# A Minibinder Against Wolbachia Peptide Deformylase

## The sequences and the site

The target is peptide deformylase from an unclassified Wolbachia, and it may be one domain of the full protein.

Target sequence: MPKLPIVIAPDERLVTRASEITEITDKIKELVNNMFETVEYADGFGLASVQIGVLKRVFVTRIPQEYQDEEPQYQSIGSFCMINPEITELSEEQVVLTEGCLSIPEQSHEIKRPKYLTVKYKDLDNVEQMMKASGWLARCIQHELDHLNGILYIRHLSKLKYDMAMKKAQKIKKQYE

The starting binder is a minibinder of 75 residues.

Starting design: MSREELLAVRRPFVAEAEDERIRRAVIAAFDGYRDNPDERFALLFRLRRFPRLRRRVRALRRLLSRDTGEPLGFF

The predicted pose of the binder on its target:
Amino acid sequence: MPKLPIVIAPDERLVTRASEITEITDKIKELVNNMFETVEYADGFGLASVQIGVLKRVFVTRIPQEYQDEEPQYQSIGSFCMINPEITELSEEQVVLTEGCLSIPEQSHEIKRPKYLTVKYKDLDNVEQMMKASGWLARCIQHELDHLNGILYIRHLSKLKYDMAMKKAQKIKKQYE
Amino acid sequence: MSREELLAVRRPFVAEAEDERIRRAVIAAFDGYRDNPDERFALLFRLRRFPRLRRRVRALRRLLSRDTGEPLGFF
């Protein structure tokens, strides 16, 4: 199946915790292929399966090479599939970056999050991987993992700003239907 | 980016629009950004609705990223 339609907030699937993947079947591999095609078509930096309506614990990244940072001991770019991801370390140091979400069109917000992380995950060959990430890859992993936990990135805003962002999202969603 | 530069960036989008409905949507999207330059994600999101313009939108994202000094990545 080629690229799937992207779920637009508000939608209950975006605020529901996704289920663990217990077996990497051909169906899961097909899902991941569709996710890579979808994020490429959207010119996106990442995509969680819940954003295409599949509530399984998998996301993909797509951080272009031009965003490589000057921290060679960390991964800051690349295309990865992360199954059952778990962040095992977060730095105390934080950074403010502007985030946008494919599921919340026409909005962006400055979000403060840890600058560095270590993530544990399964790849498509069912091999456990450990990765130290920085830069836009680290930001992407945190954003996409939040999706799998039913957390939209605007949850990081004040209550007032969150309510305004969700109200704006509702109005915009009607334009996309 | 200056108003003159923005109009130059818009020109190929308008020229490549398939029909009048799409042309009007393109002009409206660029006018909205002109009036509110802080909403650069909105410009990109509005234009990406048109598949024929996809490569132009990708190039625009890179241009705006250089102009602002930040990537305009979508998650």

Peptide deformylase removes the formyl group from the start of newly made bacterial proteins. The site mixes two characters. One part is nonpolar, with target residues Phe45, Leu102 and Trp136 beside the strand and loop running from Thr98 to Leu102. The other is acidic, with target residues Glu40, Asp43, Glu66 and Glu106. The binder meets it with helix 3, helix 4 and a C-terminal loop ending at Phe75.

Each candidate below carries two swaps made on the running best, and replaces it only if it is predicted to bind better. Every structure and every binding effect here is computed, not measured, and any of them may be mistaken.

## Helix 3, helix 4 and the C-terminal loop

What does swapping arginine 46 to asparagine on helix 3, together with phenylalanine 75 to leucine at the C-terminus, do to binding?

Prediction: It weakens binding, and the running best stays. Binder Arg46 forms a salt bridge with target Glu106, while Asn46 hardly reaches it. Leu75 keeps its nonpolar neighbours, including target Phe45 and Trp136, but its backbone loses hydrogen bonds to target Gln51 and Leu102. The lost charge pairing at 46 probably contributes, though the two swaps cannot be separated.

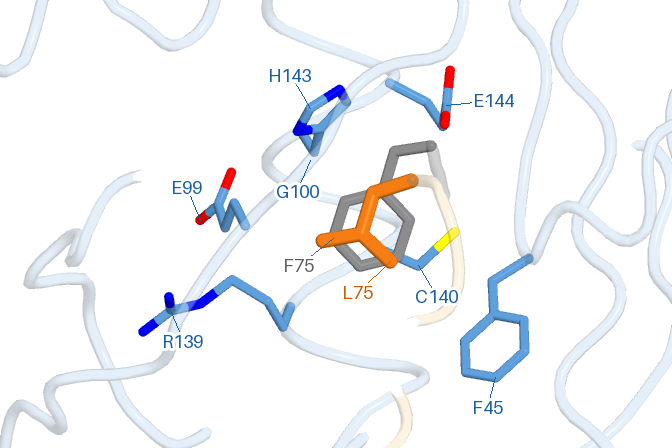
Phenylalanine 75 to leucine, with the old side chain gray, the new one orange, and target residues Phe45, Glu99, Gly100, Arg139, Cys140, His143 and Glu144 blue. Throughout, dashed lines are the polar contacts of just the one model drawn; only those that persist from model to model count as bonds in the text.

Could you possibly give me your verdict on phenylalanine 45 to tyrosine on helix 3 with arginine 61 to phenylalanine on helix 4: a help, a hindrance, or neither for binding the target?

Prediction: A hindrance, and a large one; the running best is unchanged. Before the swaps, binder Phe45 sits against target Leu102, Pro105 and Glu106, and binder Arg61 pairs with target Asp43 and hydrogen-bonds to target Tyr67. The model cannot place either new side chain reliably, so the new contacts explain nothing. Losing the positive charge at 61 is a likely factor.

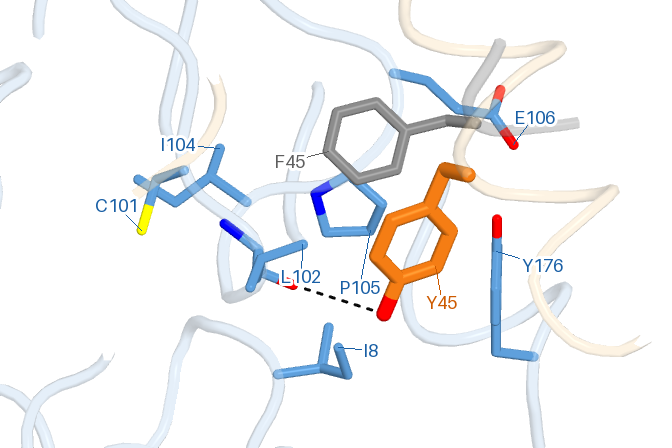
Phenylalanine 45 to tyrosine, with target residues Ile8, Cys101, Leu102, Ile104, Pro105, Glu106 and Tyr176.

Characterise the effect on binding of arginine 61 to glutamine on helix 4 plus glycine 73 to alanine in the C-terminal loop.

Prediction: Strongly unfavourable: binding suffers badly, and the running best stands. Arg61 again gives up its salt bridge to target Asp43, and glutamine, though polar, carries no charge to replace it. Gly73 starts with only faint contact to target Phe45 and Gly100. Neither new residue has a dependable modelled position, so the share of each swap stays open.

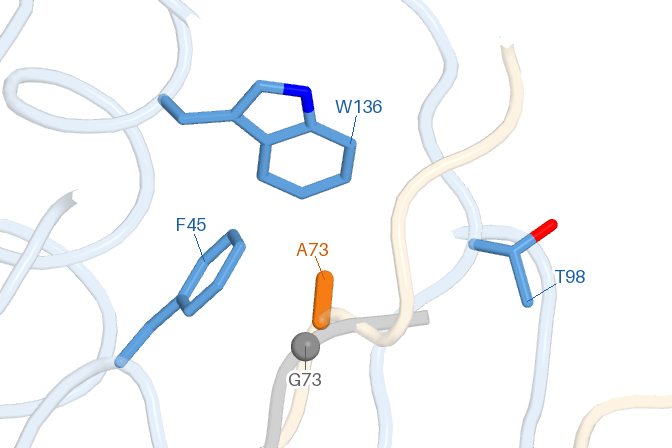
Glycine 73 to alanine, with target residues Phe45, Thr98 and Trp136.

## The end of the loop and the face of helix 3

What does changing proline 71 to valine and phenylalanine 75 to glutamine, both in the C-terminal loop, do to binding?

Prediction: Nothing notable; binding holds about steady, and the running best is kept. Val71 touches the same target residues as Pro71: Phe45, Tyr67 and Trp136. Gln75 gives up target Glu99, Trp136 and Arg139, but keeps its backbone hydrogen bonds and adds one from its side chain to the backbone of target Cys140. That polar gain may offset the lost nonpolar contact.

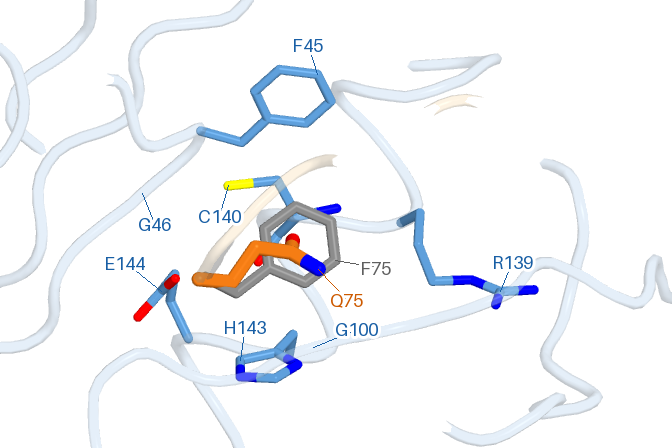
Phenylalanine 75 to glutamine, with target residues Phe45, Gly46, Gly100, Arg139, Cys140, His143 and Glu144.

Could you possibly give me your verdict on arginine 46 to alanine with phenylalanine 75 to glutamine: a help, a hindrance, or neither?

Prediction: A hindrance, again a large one, so the running best remains. Arg46 loses its salt bridge with target Glu106, since alanine is short and uncharged. Glutamine 75 also appears in the previous candidate, where binding holds, which points suspicion at position 46 without proving it. The modelled positions of both new residues are too uncertain to say more.

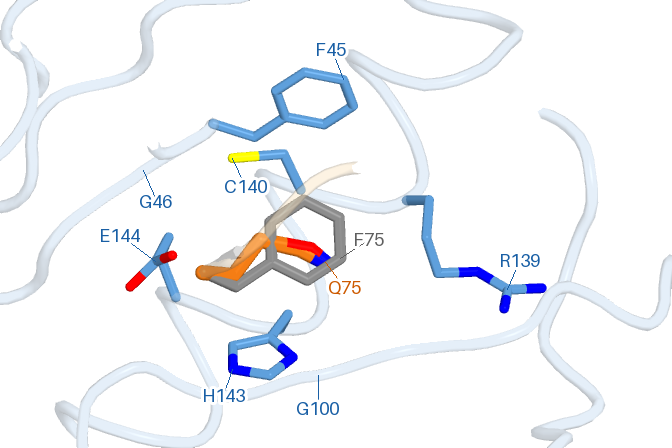
Phenylalanine 75 to glutamine in the candidate that also carries arginine 46 to alanine, with target residues Phe45, Gly46, Gly100, Arg139, Cys140, His143 and Glu144.

Characterise the effect on binding of phenylalanine 45 to valine on helix 3 and phenylalanine 74 to leucine in the C-terminal loop.

Prediction: Very unfavourable: binding drops far below the running best, which stays. Val45 keeps target Glu106 but loses Leu102 and Pro105, as might be expected of a smaller side chain. Leu74 touches target Gly44, Gly100, Cys101 and Leu102, and keeps its backbone hydrogen bond with Phe45 but not the one with Gly46. The shrinkage at 45 is a plausible cause, not an isolated one.

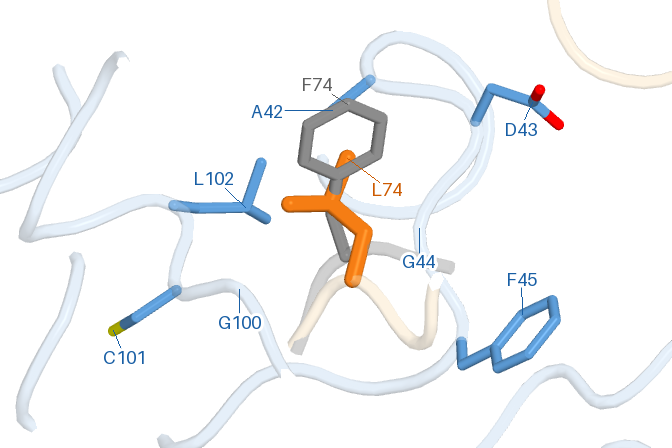
Phenylalanine 74 to leucine, with target residues Ala42, Asp43, Gly44, Phe45, Gly100, Cys101 and Leu102.

What does alanine 42 to histidine with arginine 49 to glutamine, both on helix 3, do to binding?

Prediction: It weakens binding greatly, and the running best holds its place. His42 stays against target Glu106 and even gains a side-chain hydrogen bond to its backbone. Gln49, however, has no lasting contact, whereas Arg49 touches target Tyr176 and hydrogen-bonds to the backbone of Gln175. The loss at 49 may outweigh the gain at 42.

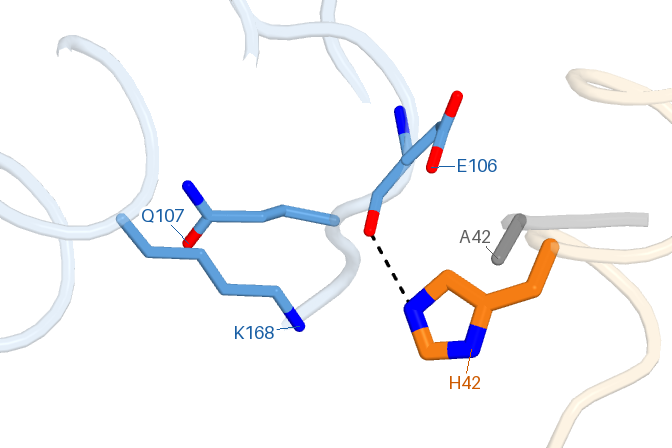
Alanine 42 to histidine, with target residues Glu106, Gln107 and Lys168.

## Helix 4 and the loop beside it

Could you possibly give me your verdict on arginine 61 to proline on helix 4 with glycine 73 to arginine in the loop: a help, a hindrance, or neither?

Prediction: A hindrance, and a severe one; the running best does not change. Pro61 cannot supply the charge that Arg61 offers target Asp43, and proline tends to disrupt helices. Arg73 puts a large charged side chain where glycine has none. The model settles on no clear position for either, so their separate effects are unknown.

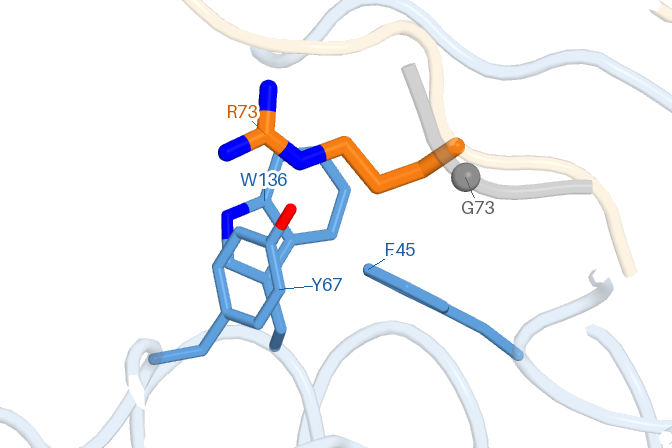
Glycine 73 to arginine, with target residues Phe45, Tyr67 and Trp136.

Characterise the effect on binding of arginine 61 to histidine with phenylalanine 74 to tyrosine.

Prediction: Unfavourable by a wide margin, leaving the running best in place. Tyr74 still touches target Leu102 and adds Gly100. His61 finds no stable partner, so the salt bridge with target Asp43 and the hydrogen bond to Tyr67 are gone. Nearby, binder Arg62 also loses its salt bridge with target Glu66. Weaker charge pairing with the acidic side is the likeliest reason.

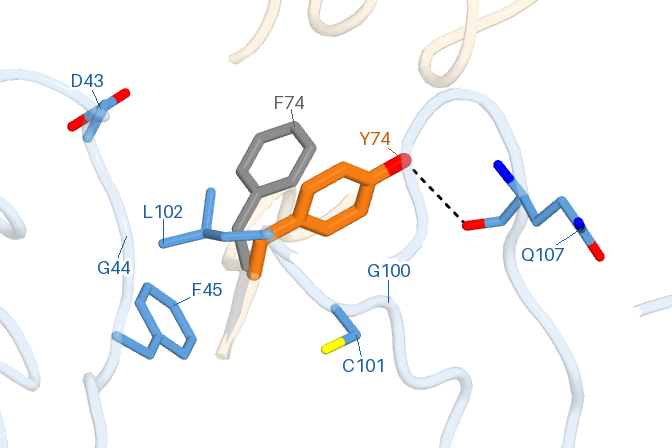
Phenylalanine 74 to tyrosine, with target residues Asp43, Gly44, Phe45, Gly100, Cys101, Leu102 and Gln107.

What does arginine 58 to phenylalanine with arginine 62 to serine, both on helix 4, do to binding?

Prediction: It weakens binding, and the running best carries on. Phe58 still rests against target Asp43, but the salt bridges to Glu40 and Asp43 disappear, as does the side-chain hydrogen bond to the backbone of Glu40. Ser62 loses the salt bridge to target Glu66. Two positive charges leave an acidic area, which probably costs affinity.

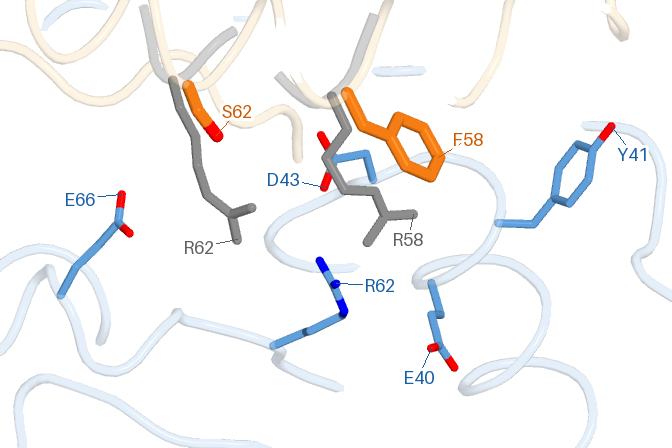
Arginine 58 to phenylalanine and arginine 62 to serine, with target residues Glu40, Tyr41, Asp43, Arg62 and Glu66.

Could you possibly give me your verdict on arginine 48 to methionine on helix 3 with glycine 73 to alanine in the loop: a help, a hindrance, or neither?

Prediction: A help. This candidate becomes the running best, and both swaps are carried forward. Met48 keeps the contact Arg48 has with target Ala42. Ala73 now touches target Phe45 and Trp136, and its backbone hydrogen-bonds with Gly100. Its small nonpolar side chain seems to suit that patch, though methionine 48 may share the credit.

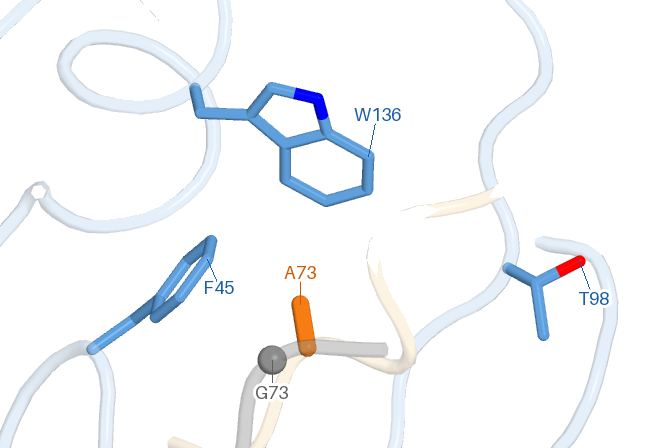
Glycine 73 to alanine in the candidate that also carries arginine 48 to methionine, with target residues Phe45, Thr98 and Trp136.

## Helix 3 and its neighbours

Characterise the effect on binding of alanine 42 to valine with alanine 73 to histidine.

Prediction: Neutral: binding is roughly unaltered, and the running best is retained. Val42 stays against target Glu106. His73 loses target Trp136 and the backbone link to Gly100, but gains side-chain hydrogen bonds to Tyr67 and to the backbone of Asp43. These exchanges may roughly cancel.

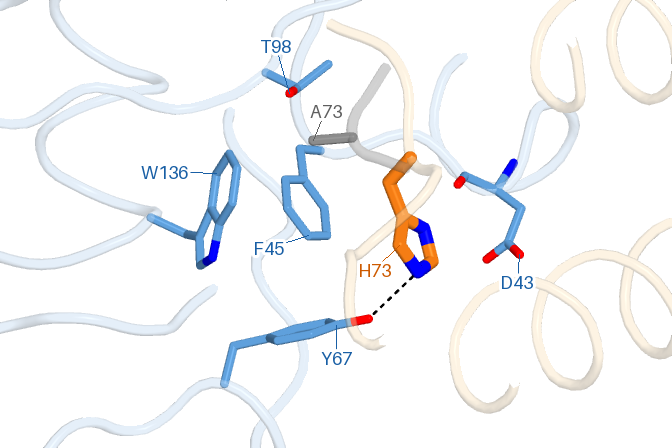
Alanine 73 to histidine, with target residues Asp43, Phe45, Tyr67, Thr98 and Trp136.

What does arginine 46 to histidine with arginine 49 to tryptophan do to binding?

Prediction: It weakens binding heavily, so the running best stays. Trp49 leaves target Tyr176 and moves onto Leu4, Pro5, Ile6 and Tyr41. His46 only grazes target Glu106, losing the salt bridge. The new nonpolar contacts apparently do not repay the lost charge.

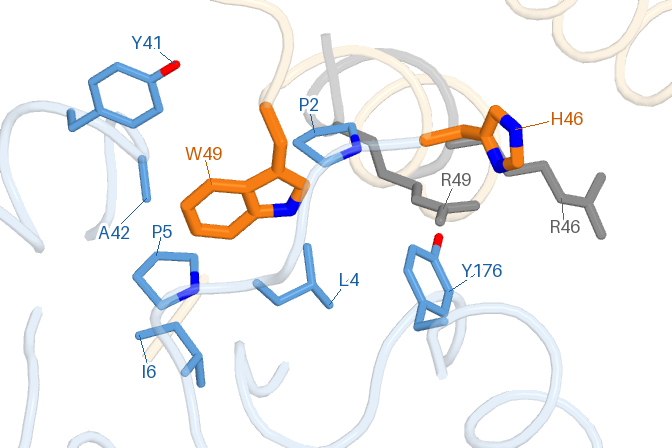
Arginine 49 to tryptophan and arginine 46 to histidine, with target residues Pro2, Leu4, Pro5, Ile6, Tyr41, Ala42 and Tyr176.

Could you possibly give me your verdict on arginine 49 to methionine with arginine 58 to glutamine: a help, a hindrance, or neither?

Prediction: A hindrance, and the running best is not replaced. Met49 keeps target Tyr176 and adds Met1. Gln58 still touches target Asp43 but loses both the salt bridge and the hydrogen bond to Glu40. The missing charge at 58 is the more visible loss.

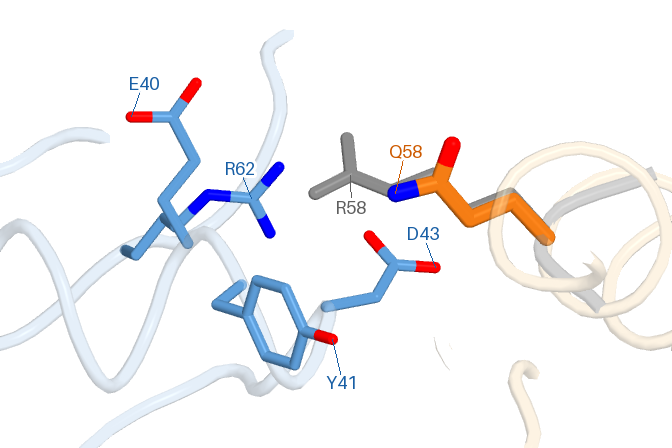
Arginine 58 to glutamine, with target residues Glu40, Tyr41, Asp43 and Arg62.

Characterise the effect on binding of phenylalanine 45 to leucine with arginine 58 to methionine.

Prediction: Highly unfavourable: binding falls far, and the running best stands. Leucine is nonpolar but lacks the aromatic ring that Phe45 sets against target Leu102, Pro105 and Glu106. Methionine cannot form Arg58's salt bridge to Glu40. Neither new side chain is placed reliably, so the damage cannot be divided.

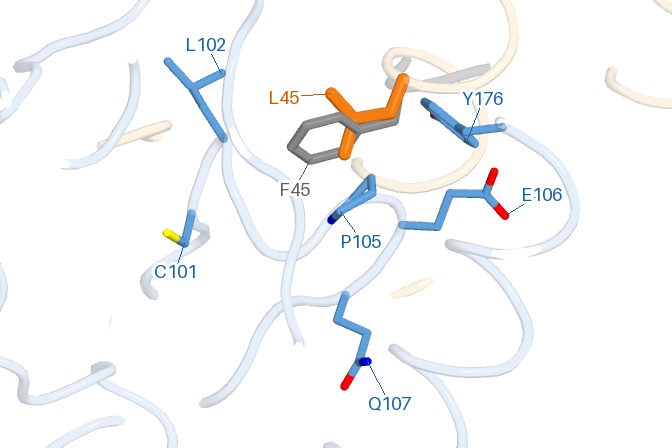
Phenylalanine 45 to leucine, with target residues Cys101, Leu102, Pro105, Glu106, Gln107 and Tyr176.

What does phenylalanine 41 to arginine with phenylalanine 45 to asparagine, both on helix 3, do to binding?

Prediction: It weakens binding drastically, and the running best is untouched. Phe41 rests on target Thr98, Gly100 and Ser108, one stretch along from Phe45's contacts. A charged and a polar side chain replace two nonpolar rings, which likely strips the helix of its greasy face. The modelled pose is too unsure to show where the new residues go.

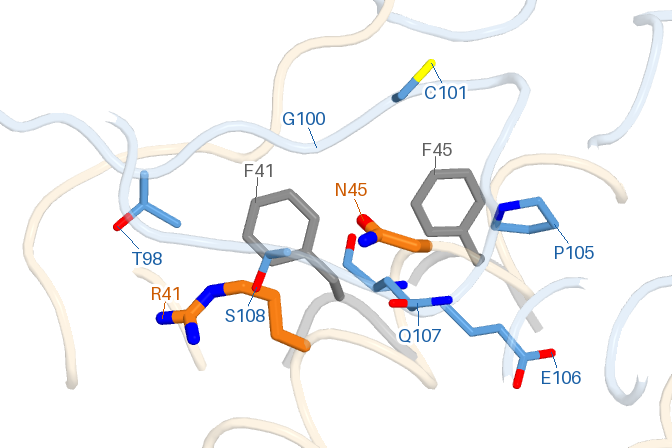
Phenylalanine 45 to asparagine and phenylalanine 41 to arginine, laid onto the earlier design's pose, with target residues Thr98, Gly100, Cys101, Pro105, Glu106, Gln107 and Ser108.

## Around Asp43 and the C-terminal loop

Could you possibly give me your verdict on arginine 61 to glutamate with alanine 73 to tyrosine: a help, a hindrance, or neither?

Prediction: A hindrance, and a large one; the running best remains. Glu61 puts a negative charge beside target Asp43, where Arg61 has a salt bridge, and repulsion is the probable problem. Tyr73 gains target Glu99 and a side-chain hydrogen bond to the backbone of Thr98, but loses the backbone link to Gly100. Binder Arg58 also loses its salt bridge with Glu40.

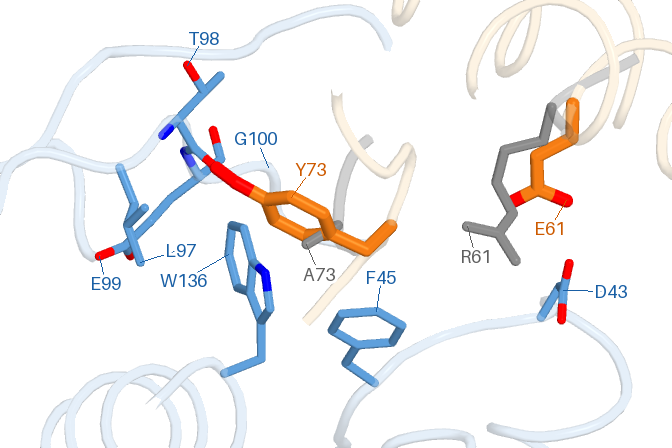
Alanine 73 to tyrosine and arginine 61 to glutamate, with target residues Asp43, Phe45, Leu97, Thr98, Glu99, Gly100 and Trp136.

Characterise the effect on binding of glutamate 18 to proline, in a loop away from the interface, with phenylalanine 74 to leucine.

Prediction: Favourable: binding improves, and this candidate becomes the running best with both swaps kept. Leu74 holds target Leu102 and the backbone link to Phe45, and adds Gly100. Binder Arg61 gains a side-chain hydrogen bond to the backbone of target Ala42. Residue 18 touches nothing on the target before or after, so the contacts do not show what proline contributes.

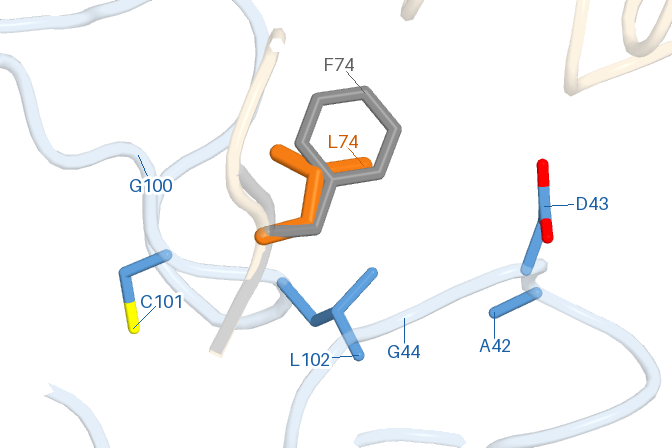
Phenylalanine 74 to leucine in the candidate that also carries glutamate 18 to proline, with target residues Ala42, Asp43, Gly44, Gly100, Cys101 and Leu102.

## The final design

The last running best is the overall best. It differs from the start by proline 18, methionine 48, alanine 73 and leucine 74, and is predicted to bind better than the starting design.

Final design: MSREELLAVRRPFVAEAPDERIRRAVIAAFDGYRDNPDERFALLFRLMRFPRLRRRVRALRRLLSRDTGEPLALF

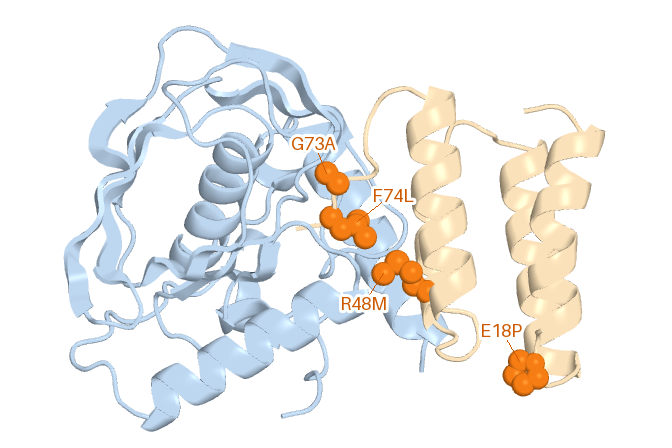
The whole final complex, with the target pale blue, the binder pale orange, and the side chains that differ from the start shown as orange spheres.

## What this target wants from a binder

The predictions favor a nonpolar, aromatic face on helix 3. Binder Phe45 meets target Leu102 and Pro105, and tyrosine, valine, leucine and asparagine there all come with large losses, though always beside a second swap. Phe41 is tested only once, as arginine and together with a change at 45, so keeping it is a cautious choice.

They also favor positive charge facing the target's acids. Binder Arg61 answers Asp43, and all five replacements tried sit in much weaker candidates. Arg58 answers Glu40 and Asp43, and Arg46 answers Glu106; no candidate that removes either charge keeps its predicted binding. Arg49, near Tyr176, also looks worth keeping, with less certainty about why. Every one of these swaps has a partner, so no single loss is measured cleanly.

The C-terminal loop is more forgiving. Alanine at 73 and leucine at 74 both belong to the final design, yet each also appears in a failing candidate, so their benefit depends on the company they keep. Position 73 seems to accept histidine, while arginine and tyrosine occur only in poor candidates. Position 75 tolerates glutamine in one pairing, and position 42 tolerates valine. What the predictions most advise against is trading the helix 4 arginines for neutral or negative residues, or breaking up the aromatic face of helix 3.